# Designing an antibody Fv against endoribonuclease L-PSP

The target is bacterial endoribonuclease L-PSP: MSRDQERVQRIHSGGPWETEVGYSRAIRVGDRVLVSGTTAARGDDEPIPADAGQQARMAIETIATALEQAGAQLADVVRVRLFVVDLPVNGEAVLAAHGDTLGAVRPVISTLGVAALVDPRLKVEIEVEAIAGSGDVYEG

The starting Fv, numbered sequentially along each chain: VH: EVQLQESGPSLVKPSQTLSLTCSVTGDSITARKWNWIRKFPGNKLEYMGYILLSEKIYYNPSLKSRISITRDTSKNQYYLQLNSVTTEDTATYYCARQSSRYGLAYWGQGTTLTVSS VL: DVLMTQTPLSLPVSLGDQASISCRSSQSLDNPDGYSDLEWYLQKPGQSPKLLIYKISNRFSGVPDRFSGSGSGTDFTLKISRVEAEDLGVYYCFQYNPNSRTFGAGTKLELK

Co-folded model of the target and the binder:
Amino acid sequence: MSRDQERVQRIHSGGPWETEVGYSRAIRVGDRVLVSGTTAARGDDEPIPADAGQQARMAIETIATALEQAGAQLADVVRVRLFVVDLPVNGEAVLAAHGDTLGAVRPVISTLGVAALVDPRLKVEIEVEAIAGSGDVYEG
Amino acid sequence: EVQLQESGPSLVKPSQTLSLTCSVTGDSITARKWNWIRKFPGNKLEYMGYILLSEKIYYNPSLKSRISITRDTSKNQYYLQLNSVTTEDTATYYCARQSSRYGLAYWGQGTTLTVSS
Amino acid sequence: DVLMTQTPLSLPVSLGDQASISCRSSQSLDNPDGYSDLEWYLQKPGQSPKLLIYKISNRFSGVPDRFSGSGSGTDFTLKISRVEAEDLGVYYCFQYNPNSRTFGAGTKLELK
């Protein structure tokens, strides 16, 4: 990979749907990093916790790994979209998980109630956009 | 300004556990990679590992059986634990923050730890 | 793991000299799995390492333009066009990718 060229870099993490559906975990073009919608699902036999806040934290951990592989970090996140099943019930726990991990980053955020996700056990899906290096704004 | 400060004992006996603290001011530790590096006598540097989230930790494979990196976000601190030390672990230990573009731009002052009987 | 070999290990100079330090990686840094980078650091006695160069050739903020980095593949070079007293110390190359983070052994830049 040439560091002097703006190329498309595709990140794969072996998630349950990547090969079956045909998508990337993340894509980097120049400094822009797009991370696919991410859930607490980690494999066919892996348990999914019932708590929506814990599901959000697991999704953010997977997002953090994808960002690292793209040469970025959570501090570079500029946009978050939270897709929440049963938003009146689950929204507070999901927003708390976002606050505890990404709150200091202060990205732009959308929080949306959705009817369903691909697995009925899932209560939240998160997608992020990052600009590599944007979190370095406080370099002295 | 971002500042990092290592603290801990200066002397540990062989076979014991080395424990160090990095205290961070001027930045939150919740969303960045926080690193440990050491410098041996003779000026060799060794990258030891980082923590990003409680479940997102990297360890140098050569240390993996002995190293643990943890954090406490309420204190804005992260920690190094190295088990079963020998005199070969005598070094100056640094904590450092990684930037996305610029590498390891912020370092602590370092703390020298001696492993001796 | 990626081994970084620096040469020379000791580089005696006079002030005003041009200095050149070489770093070779055991595998190409061009196309590793995931993102990778090659950086240069200077450590003076009693100080912490300081970042000089990131992404092979970019000077970090505040680094004088007498420092330059170049290279590709497995071969990388740091040059100092006119050595000043404040440049003395130990220089390290450093590479990272998602699976490996390693320093070179260091090059001591010192007065003759």
């Amino acid at each position: 990979m040439s560091r002097d060229q703006e190329r498309v870099q595709r990140i794969h993490s072996g998630g349950p749907w990547e090969t079956e559906v045909g998508y990337s975990r993340a894509i980097r073009v120049g400094d822009r990093v797009l991370v696919s919608g991410t859930t607490a699902a980690r494999g066919d036999d892996e348990p999914i916790p019932a708590d929506a806040g814990q599901q959000a934290r697991m999704a953010i951990e997977t997002i953090a790994t994808a960002l690292e592989q793209a040469g970025a970090q959570l501090a570079d996140v500029v946009r978050v979209r939270l897709f929440v099943v049963d938003l009146p019930v689950n929204g507070e726990a999901v927003l708390a998980a976002h606050g505890d991990t990404l709150g200091a980053v202060r990205p732009v955020i959308s929080t949306l109630g959705v009817a369903a996700l691909v697995d009925p056990r899932l209560k939240v899906e998160i997608e992020v956009e990052a600009i590599a290096g944007s979190g370095d704004v406080y370099e002295g | 300004e971002v500042q990092l400060q290592e603290s801990g004992p200066s002397l540990v006996k062989p076979s014991q556990t080395l424990s160090l603290t990095c205290s961070v001011t001027g930045d939150s530790i919740t969303a960045r990679k926080w690193n440990w590096i050491r410098k041996f006598p003779g000026n060799k540097l060794e990258y030891m590992g980082y923590i990003l989230l409680s479940e997102k930790i990297y360890y140098n494979p050569s240390l993996k059986s002995r190293i643990s990196i943890t954090r406490d976000t309420s204190k804005n601190q992260y920690y190094l634990q190295l088990n079963s030390v020998t005199t070969e672990d005598t070094a100056t230990y640094y904590c450092a923050r990684q930037s996305s573009r610029y590498g390891l731009a912020y370092w602590g002052q370092g703390t020298t730890l001696t492993v001796s009987s | 793991d990626v081994l970084m070999t620096q040469t020379p290990l000791s580089l005696p100079v006079s002030l005003g000299d041009q200095a050149s330090i070489s770093c070779r990686s055991s595998q190409s840094l061009d196309n590793p799995d995931g993102y990778s980078d090659l950086e240069w650091y200077l450590q003076k006695p009693g100080q912490s390492p300081k970042l000089l160069i990131y992404k092979i050739s970019n000077r970090f903020s505040g680094v004088p333009d007498r420092f330059s980095g170049s290279g590709s593949g497995t071969d990388f070079t740091l040059k100092i066009s006119r050595v000043e007293a404040e440049d003395l110390g130990v220089y390290y190359c450093f590479q990272y990718n998602p699976n490996s983070r390693t320093f070179g052994a260091g090059t001591k830049l010192e007065l003759k």

All structures and outcomes here come from computer prediction, not from experiment.

## CDR-H1 and the target's Glu68–Asp76 stretch

Round 1 combines heavy Ala31→Met with heavy Ser100→Tyr, and the result is predicted to bind far more weakly than the parent, the best design so far. In the parent, heavy Ala31 rests against target Leu74 and Ala75 and makes a backbone-to-backbone hydrogen bond with the latter. Heavy Ser100, in CDR-H3, hydrogen bonds to target Gln73 and Asp76. The variant cannot be placed reliably on the target. Large side chains may crowd these close contacts, but neither substitution can be blamed alone, and both are dropped.

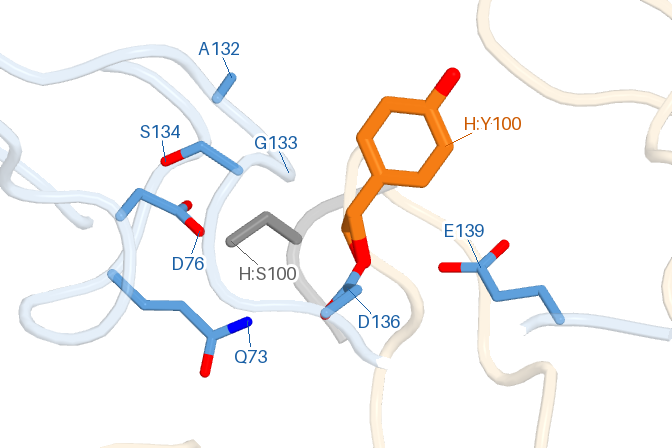
Heavy Ser100→Tyr near target Gln73, Asp76 and Asp136, with the old side chain in gray, the new one in orange and target residues in blue. Only one of the repeated predictions is pictured each time, with dashes for its possible hydrogen bonds; only those that persist from model to model count as bonds in the text.

Round 2 pairs heavy Ala31→Leu with light Gly34→Gln, and predicted binding moves downward. Light Gly34, in CDR-L1, only grazes target Gln9 and Gln69 in the parent, and the variant's position is too uncertain to read new contacts. Leucine, like methionine, may be too large for the alanine's place beside target Leu74 and Ala75, although the glutamine could also contribute. The starting design remains the parent.

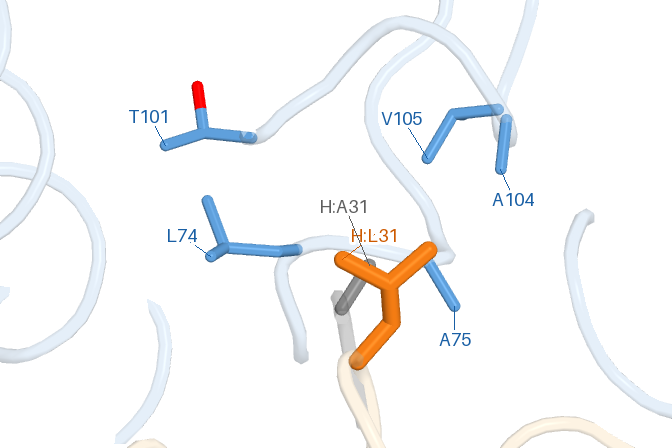
Heavy Ala31→Leu with target Leu74, Ala75, Thr101, Ala104 and Val105.

In round 3, with heavy Lys33→Gln, predicted binding improves. This CDR-H1 lysine lies against target Glu68 and forms a salt bridge with it. Glutamine gives up both interactions but keeps the hydrogen bond from its backbone to target Gln73. Heavy Tyr50 and Leu52 now settle against target Glu68, and heavy Leu53 reaches target Thr101, while heavy Lys56 stops packing against target Thr65. An exposed salt bridge competes with water, and here it may be worth less than the room that a shorter side chain leaves for CDR-H2. The variant becomes the parent.

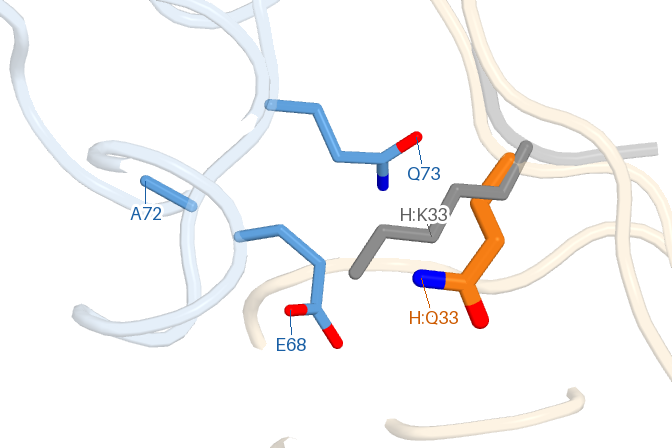
Heavy Lys33→Gln with target Glu68, Ala72 and Gln73.

## CDR-H2, CDR-H3 and the light-chain loops

Round 4 makes heavy Leu53→Ile and light Ser61→Ala, which together have no appreciable effect on predicted binding. Heavy Leu53, in CDR-H2, touches target Ile60, Glu61, Leu74 and Thr101, whereas isoleucine, branched nearer the backbone, keeps only the threonine. In CDR-L2, alanine loses the serine's contact with target Tyr138. The reduced packing does not explain the level outcome, and the parent is retained.

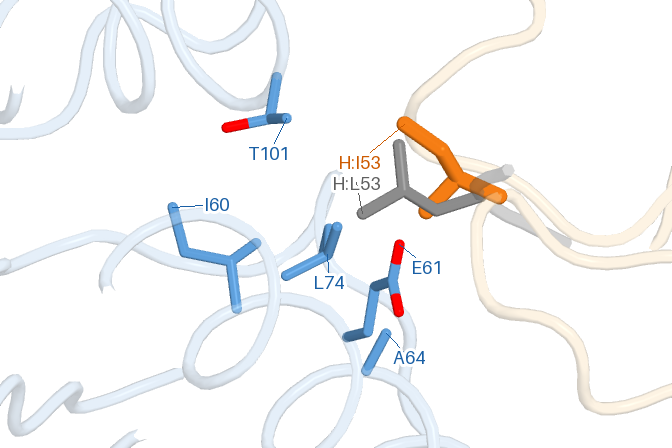
Heavy Leu53→Ile with target Ile60, Glu61, Leu74 and Thr101.

Introduced into the parent in round 5, heavy Tyr106→Leu produces no net change in modelled binding. This CDR-H3 tyrosine hydrogen bonds to the backbone of target Val137 and leans on target Tyr138. Leucine, lacking both ring and hydroxyl, finds no lasting partner. Elsewhere, heavy Arg32 gains contact with target Gln73, and heavy Tyr102 leaves target Asp136. The lost contacts appear dispensable or readily offset, and the substitution is not kept.

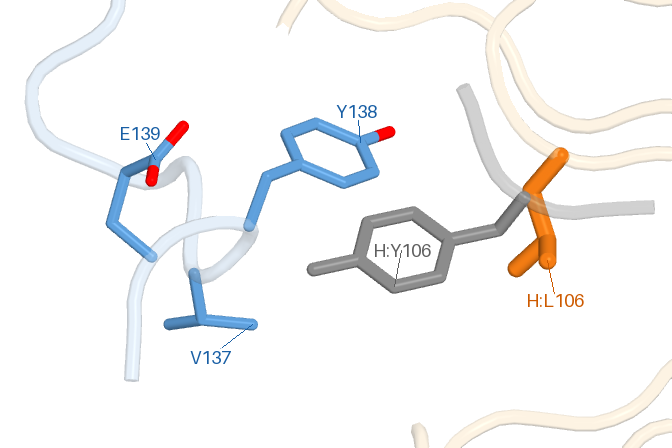
Heavy Tyr106→Leu with target Val137, Tyr138 and Glu139.

Round 6 joins heavy Tyr102→Arg to light Pro98→Thr, and the pair lowers predicted affinity. Heavy Tyr102, in CDR-H3, lies against target Asp136, while the arginine instead touches target Gly71 and hydrogen bonds to the backbone of target Glu68. In CDR-L3, threonine loses the proline's contact with target Gln69.

The whole Fv shifts. New contacts appear, including a salt bridge from heavy Arg97 to target Asp136, but heavy Gln33 loses its bond to target Gln73, and heavy Tyr50 and Leu52 leave target Glu68. The rearrangement seems to cost more than it returns. Either substitution could drive it, and both are discarded.

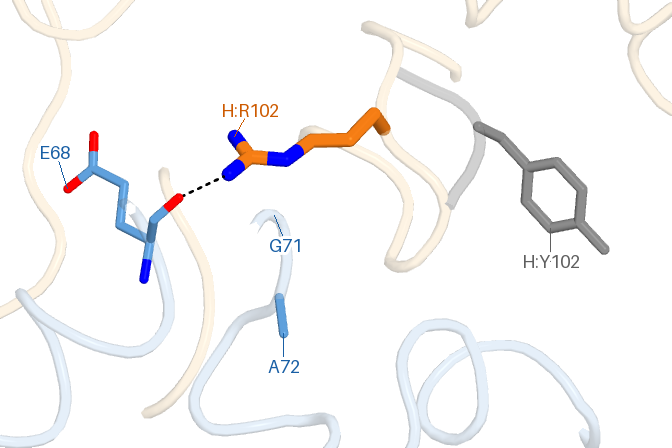
Heavy Tyr102→Arg with target Glu68, Gly71 and Ala72, the old binder overlaid on the new pose.

In round 7, the Fv carrying light Ile56→Arg is predicted to be a weaker binder than the parent. This CDR-L2 isoleucine has no persistent contact with the target, and the variant has no dependable placement, so contacts do not explain the loss. A charged side chain might disturb the loop's own packing. Isoleucine stays.

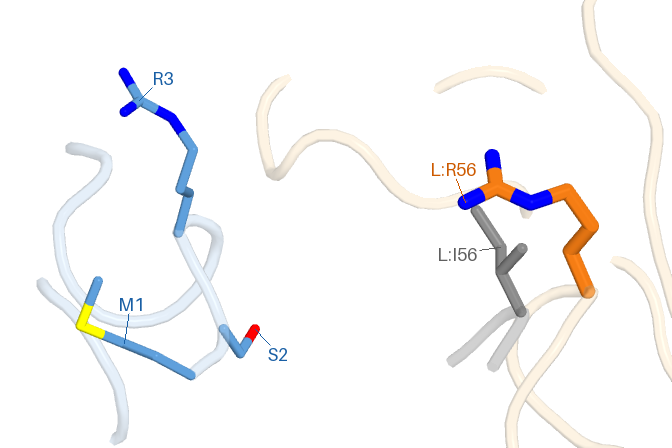
Light Ile56→Arg with target Met1, Ser2 and Arg3.

Round 8 makes heavy Ser99→Val, and computed binding moves sharply downward. The CDR-H3 serine hydrogen bonds to target Asp136, and with valine no convincing complex emerges. Valine has no hydroxyl to offer a carboxylate and adds bulk close to the backbone, either of which could account for the drop. Serine is retained.

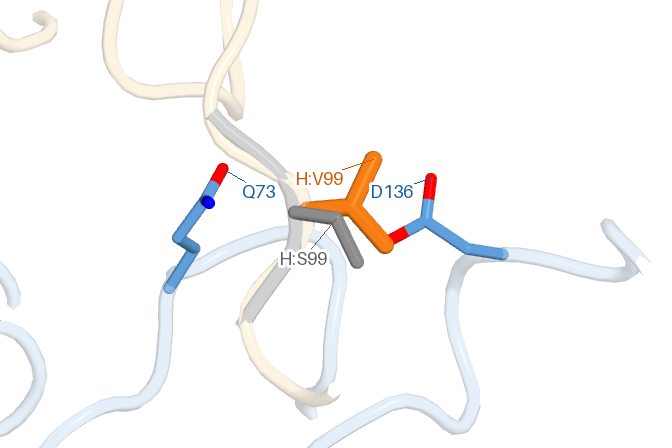
Heavy Ser99→Val with target Gln73 and Asp136.

## The light-chain rim and the target's Glu68

In round 9, with light Pro32→Ser and light Gly34→Asn, predicted binding holds. Both sit in CDR-L1. The proline brushes target Arg10, and the serine skims target Arg7 through Arg10. The hydrogen bond from light residue 34 to target Gln9 survives, as suits a bond made by the backbone, although the backbone of heavy Ser100 loses its bond to target Asp136. This edge of the interface appears tolerant, and the parent is unchanged.

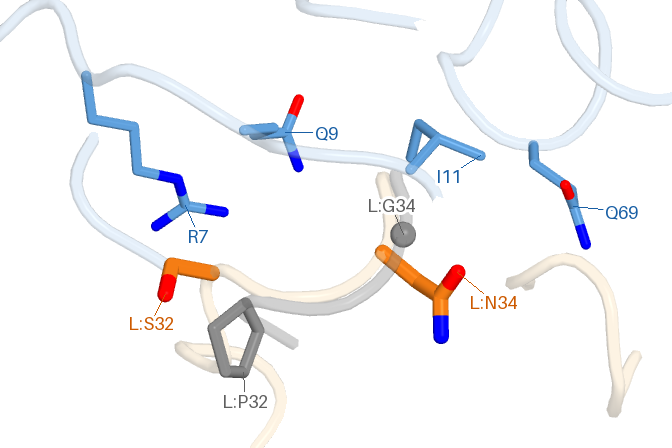
Light Gly34→Asn and light Pro32→Ser with target Arg7, Gln9, Ile11 and Gln69.

Round 10 makes light Phe60→Ala, which is about neutral for predicted binding. Removing this CDR-L2 ring ends its contact with target Tyr138. Heavy Leu52 and Leu53 also lose their packing against target Glu68 and Thr101, respectively, and heavy Ser100 loses its backbone bond to target Asp136. The contacts do not show why this costs so little, but rounds 4 and 5 likewise suggest that target Tyr138 is a minor partner. The parent keeps phenylalanine.

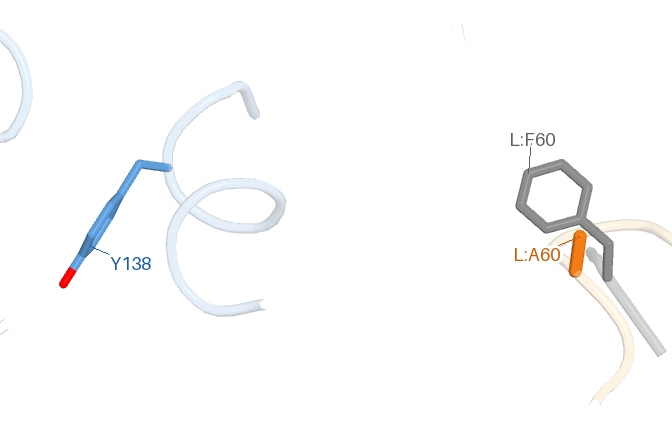
Light Phe60→Ala with target Tyr138.

Introduced together in round 11, heavy Gln33→Glu and light Asp33→Asn produce no net change in computed binding. The glutamate loses the backbone bond to target Gln73 and brings a negative charge near target Glu68, from which heavy Tyr50 and Leu52 withdraw. In CDR-L1, the asparagine only brushes target Arg10 and Ile11, as the aspartate does, and also His12. A salt bridge gained between heavy Arg101 and target Asp31 may offset the expected repulsion. Neither substitution is carried forward.

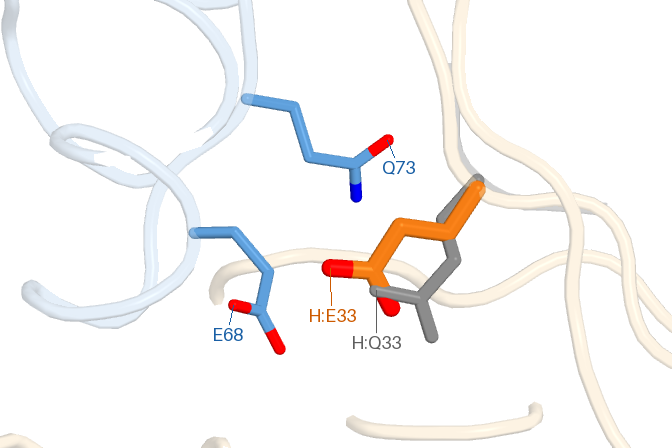
Heavy Gln33→Glu with target Glu68 and Gln73.

## The polar residues of CDR-H2 and CDR-H3

Round 12 makes heavy Ser54→Phe, which greatly lowers predicted affinity. The CDR-H2 serine makes only glancing contact with target Glu61, and the variant cannot be positioned with confidence. So light a contact does not explain so large a loss, though a rigid, nonpolar ring may fit poorly beside this charged part of the target helix. The parent stands.

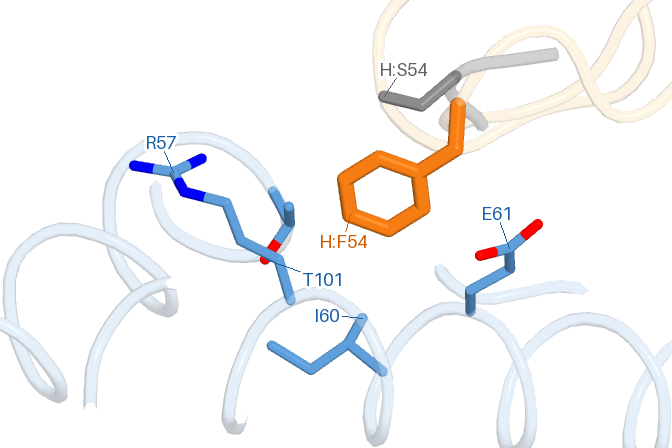
Heavy Ser54→Phe with target Arg57, Ile60, Glu61 and Thr101.

In round 13, the Fv with heavy Ser100→Val is expected to bind more weakly than the parent. Valine keeps the backbone bond to target Asp136 and nestles among target Ala72, Gln73, Ala132 and Gly133, but it loses the serine's hydrogen bond to target Asp76. Heavy Lys56 and Arg101 gain contacts, while heavy Gln33 loses its bond to target Gln73, and light Tyr35 and Pro98 lose contacts with target Gln69. Added packing apparently cannot repay the missing hydroxyl and the disturbance around it. Serine stays.

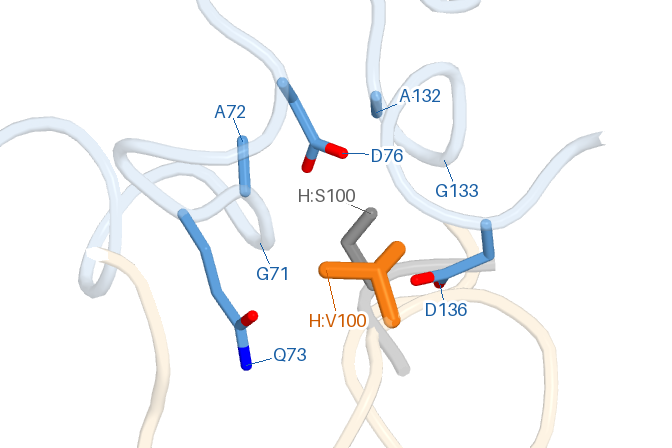
Heavy Ser100→Val with target Ala72, Gln73, Asp76, Ala132, Gly133 and Asp136.

Round 14 makes heavy Lys56→Asn, and predicted binding moves upward. The CDR-H2 lysine rests on target Glu61 but holds its positive charge near target Arg42. Asparagine still touches target Glu61 and adds hydrogen bonds to that residue's backbone and to target Thr65. The short, neutral amide plausibly relieves repulsion while matching the helix's polar groups.

Elsewhere, heavy Arg97 gains a salt bridge with target Glu139, and heavy Leu52 leaves target Glu68. The backbone bonds from heavy Ser100 to target Asp136 and from light Gly34 to target Gln9 also lapse. This variant becomes the parent.

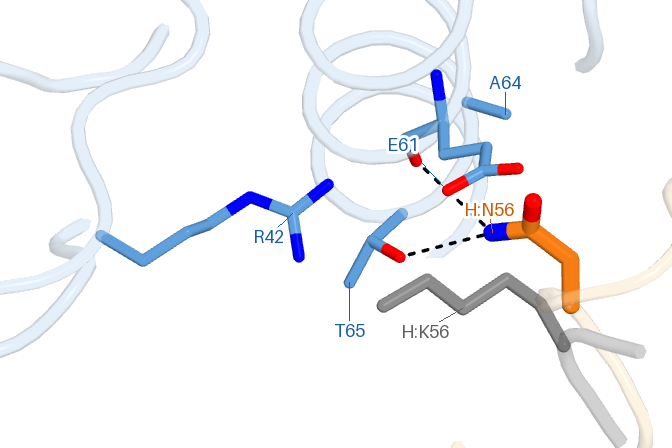
Heavy Lys56→Asn with target Arg42, Glu61, Ala64 and Thr65.

In round 15, with heavy Ser54→Lys and light Gly34→Val, modelled binding improves. Like the serine, the lysine merely grazes target Glu61. The valine brushes target Gln9 and loses the glycine's faint contact with target Gln69. The new interactions lie elsewhere: heavy Ser100 regains its backbone bond to target Asp136, light Tyr35 meets target Arg28, and light Pro98 meets target Glu68. The benefit may therefore be indirect, and it cannot be assigned to either substitution. A flexible, positive lysine may suit the nearby glutamate better than the ring of round 12. Both substitutions are kept.

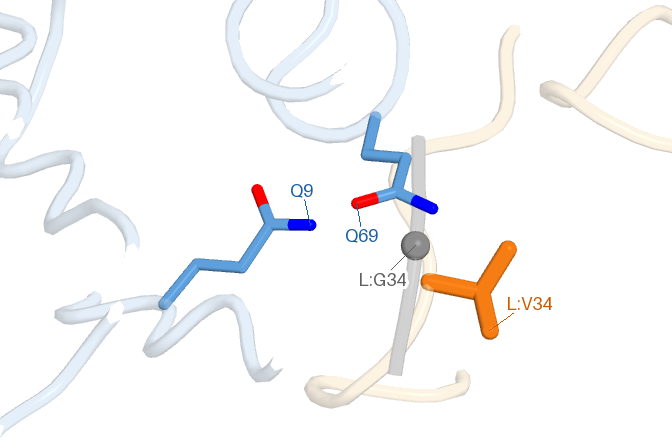
Light Gly34→Val with target Gln9 and Gln69.

## The whole interface

The best design carries heavy Lys33→Gln, heavy Ser54→Lys, heavy Lys56→Asn and light Gly34→Val. It is predicted to bind far better than the starting Fv, and its interface is modelled with moderate confidence.

Its sequence is: VH: EVQLQESGPSLVKPSQTLSLTCSVTGDSITARQWNWIRKFPGNKLEYMGYILLKENIYYNPSLKSRISITRDTSKNQYYLQLNSVTTEDTATYYCARQSSRYGLAYWGQGTTLTVSS VL: DVLMTQTPLSLPVSLGDQASISCRSSQSLDNPDVYSDLEWYLQKPGQSPKLLIYKISNRFSGVPDRFSGSGSGTDFTLKISRVEAEDLGVYYCFQYNPNSRTFGAGTKLELK

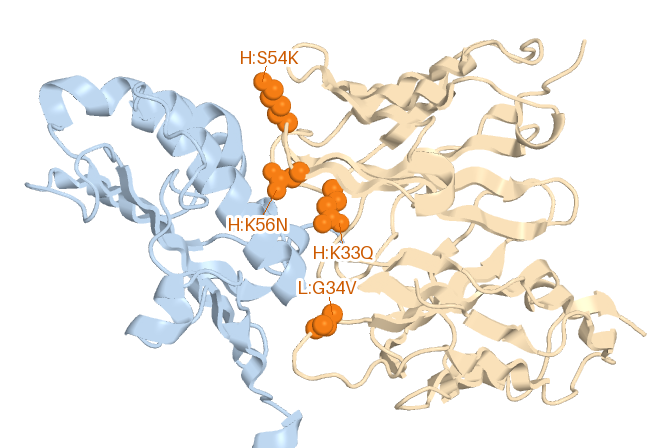
The final complex, with the target in pale blue, the binder in pale orange and side chains that differ from the start as orange spheres.

The predictions favor compact hydrogen-bonding side chains against this largely acidic site. In CDR-H3, that means serine at heavy 99 and 100, facing target Asp136 and Asp76, since valine at either position is unfavorable. Along the target helix from Glu61 to Glu68, they favor glutamine at heavy 33 and asparagine at heavy 56 over lysine, so positive charge is not automatically an advantage. The final model's salt bridges come from heavy Arg32 and Arg97, facing target Asp136 and Glu139, and from light Arg101, facing target Glu68, although no round varies these arginines.

Heavy Ala31, Leu52 and Leu53 cover the nonpolar patch around target Leu74. On the evidence of paired substitutions only, the predictions favor keeping heavy 31 small and retaining heavy Tyr102 and light Pro98. They tolerate several changes in CDR-L1 and around target Tyr138, but they favor avoiding phenylalanine at heavy 54 and arginine at light 56, even though the original residues there make little or no contact with the target.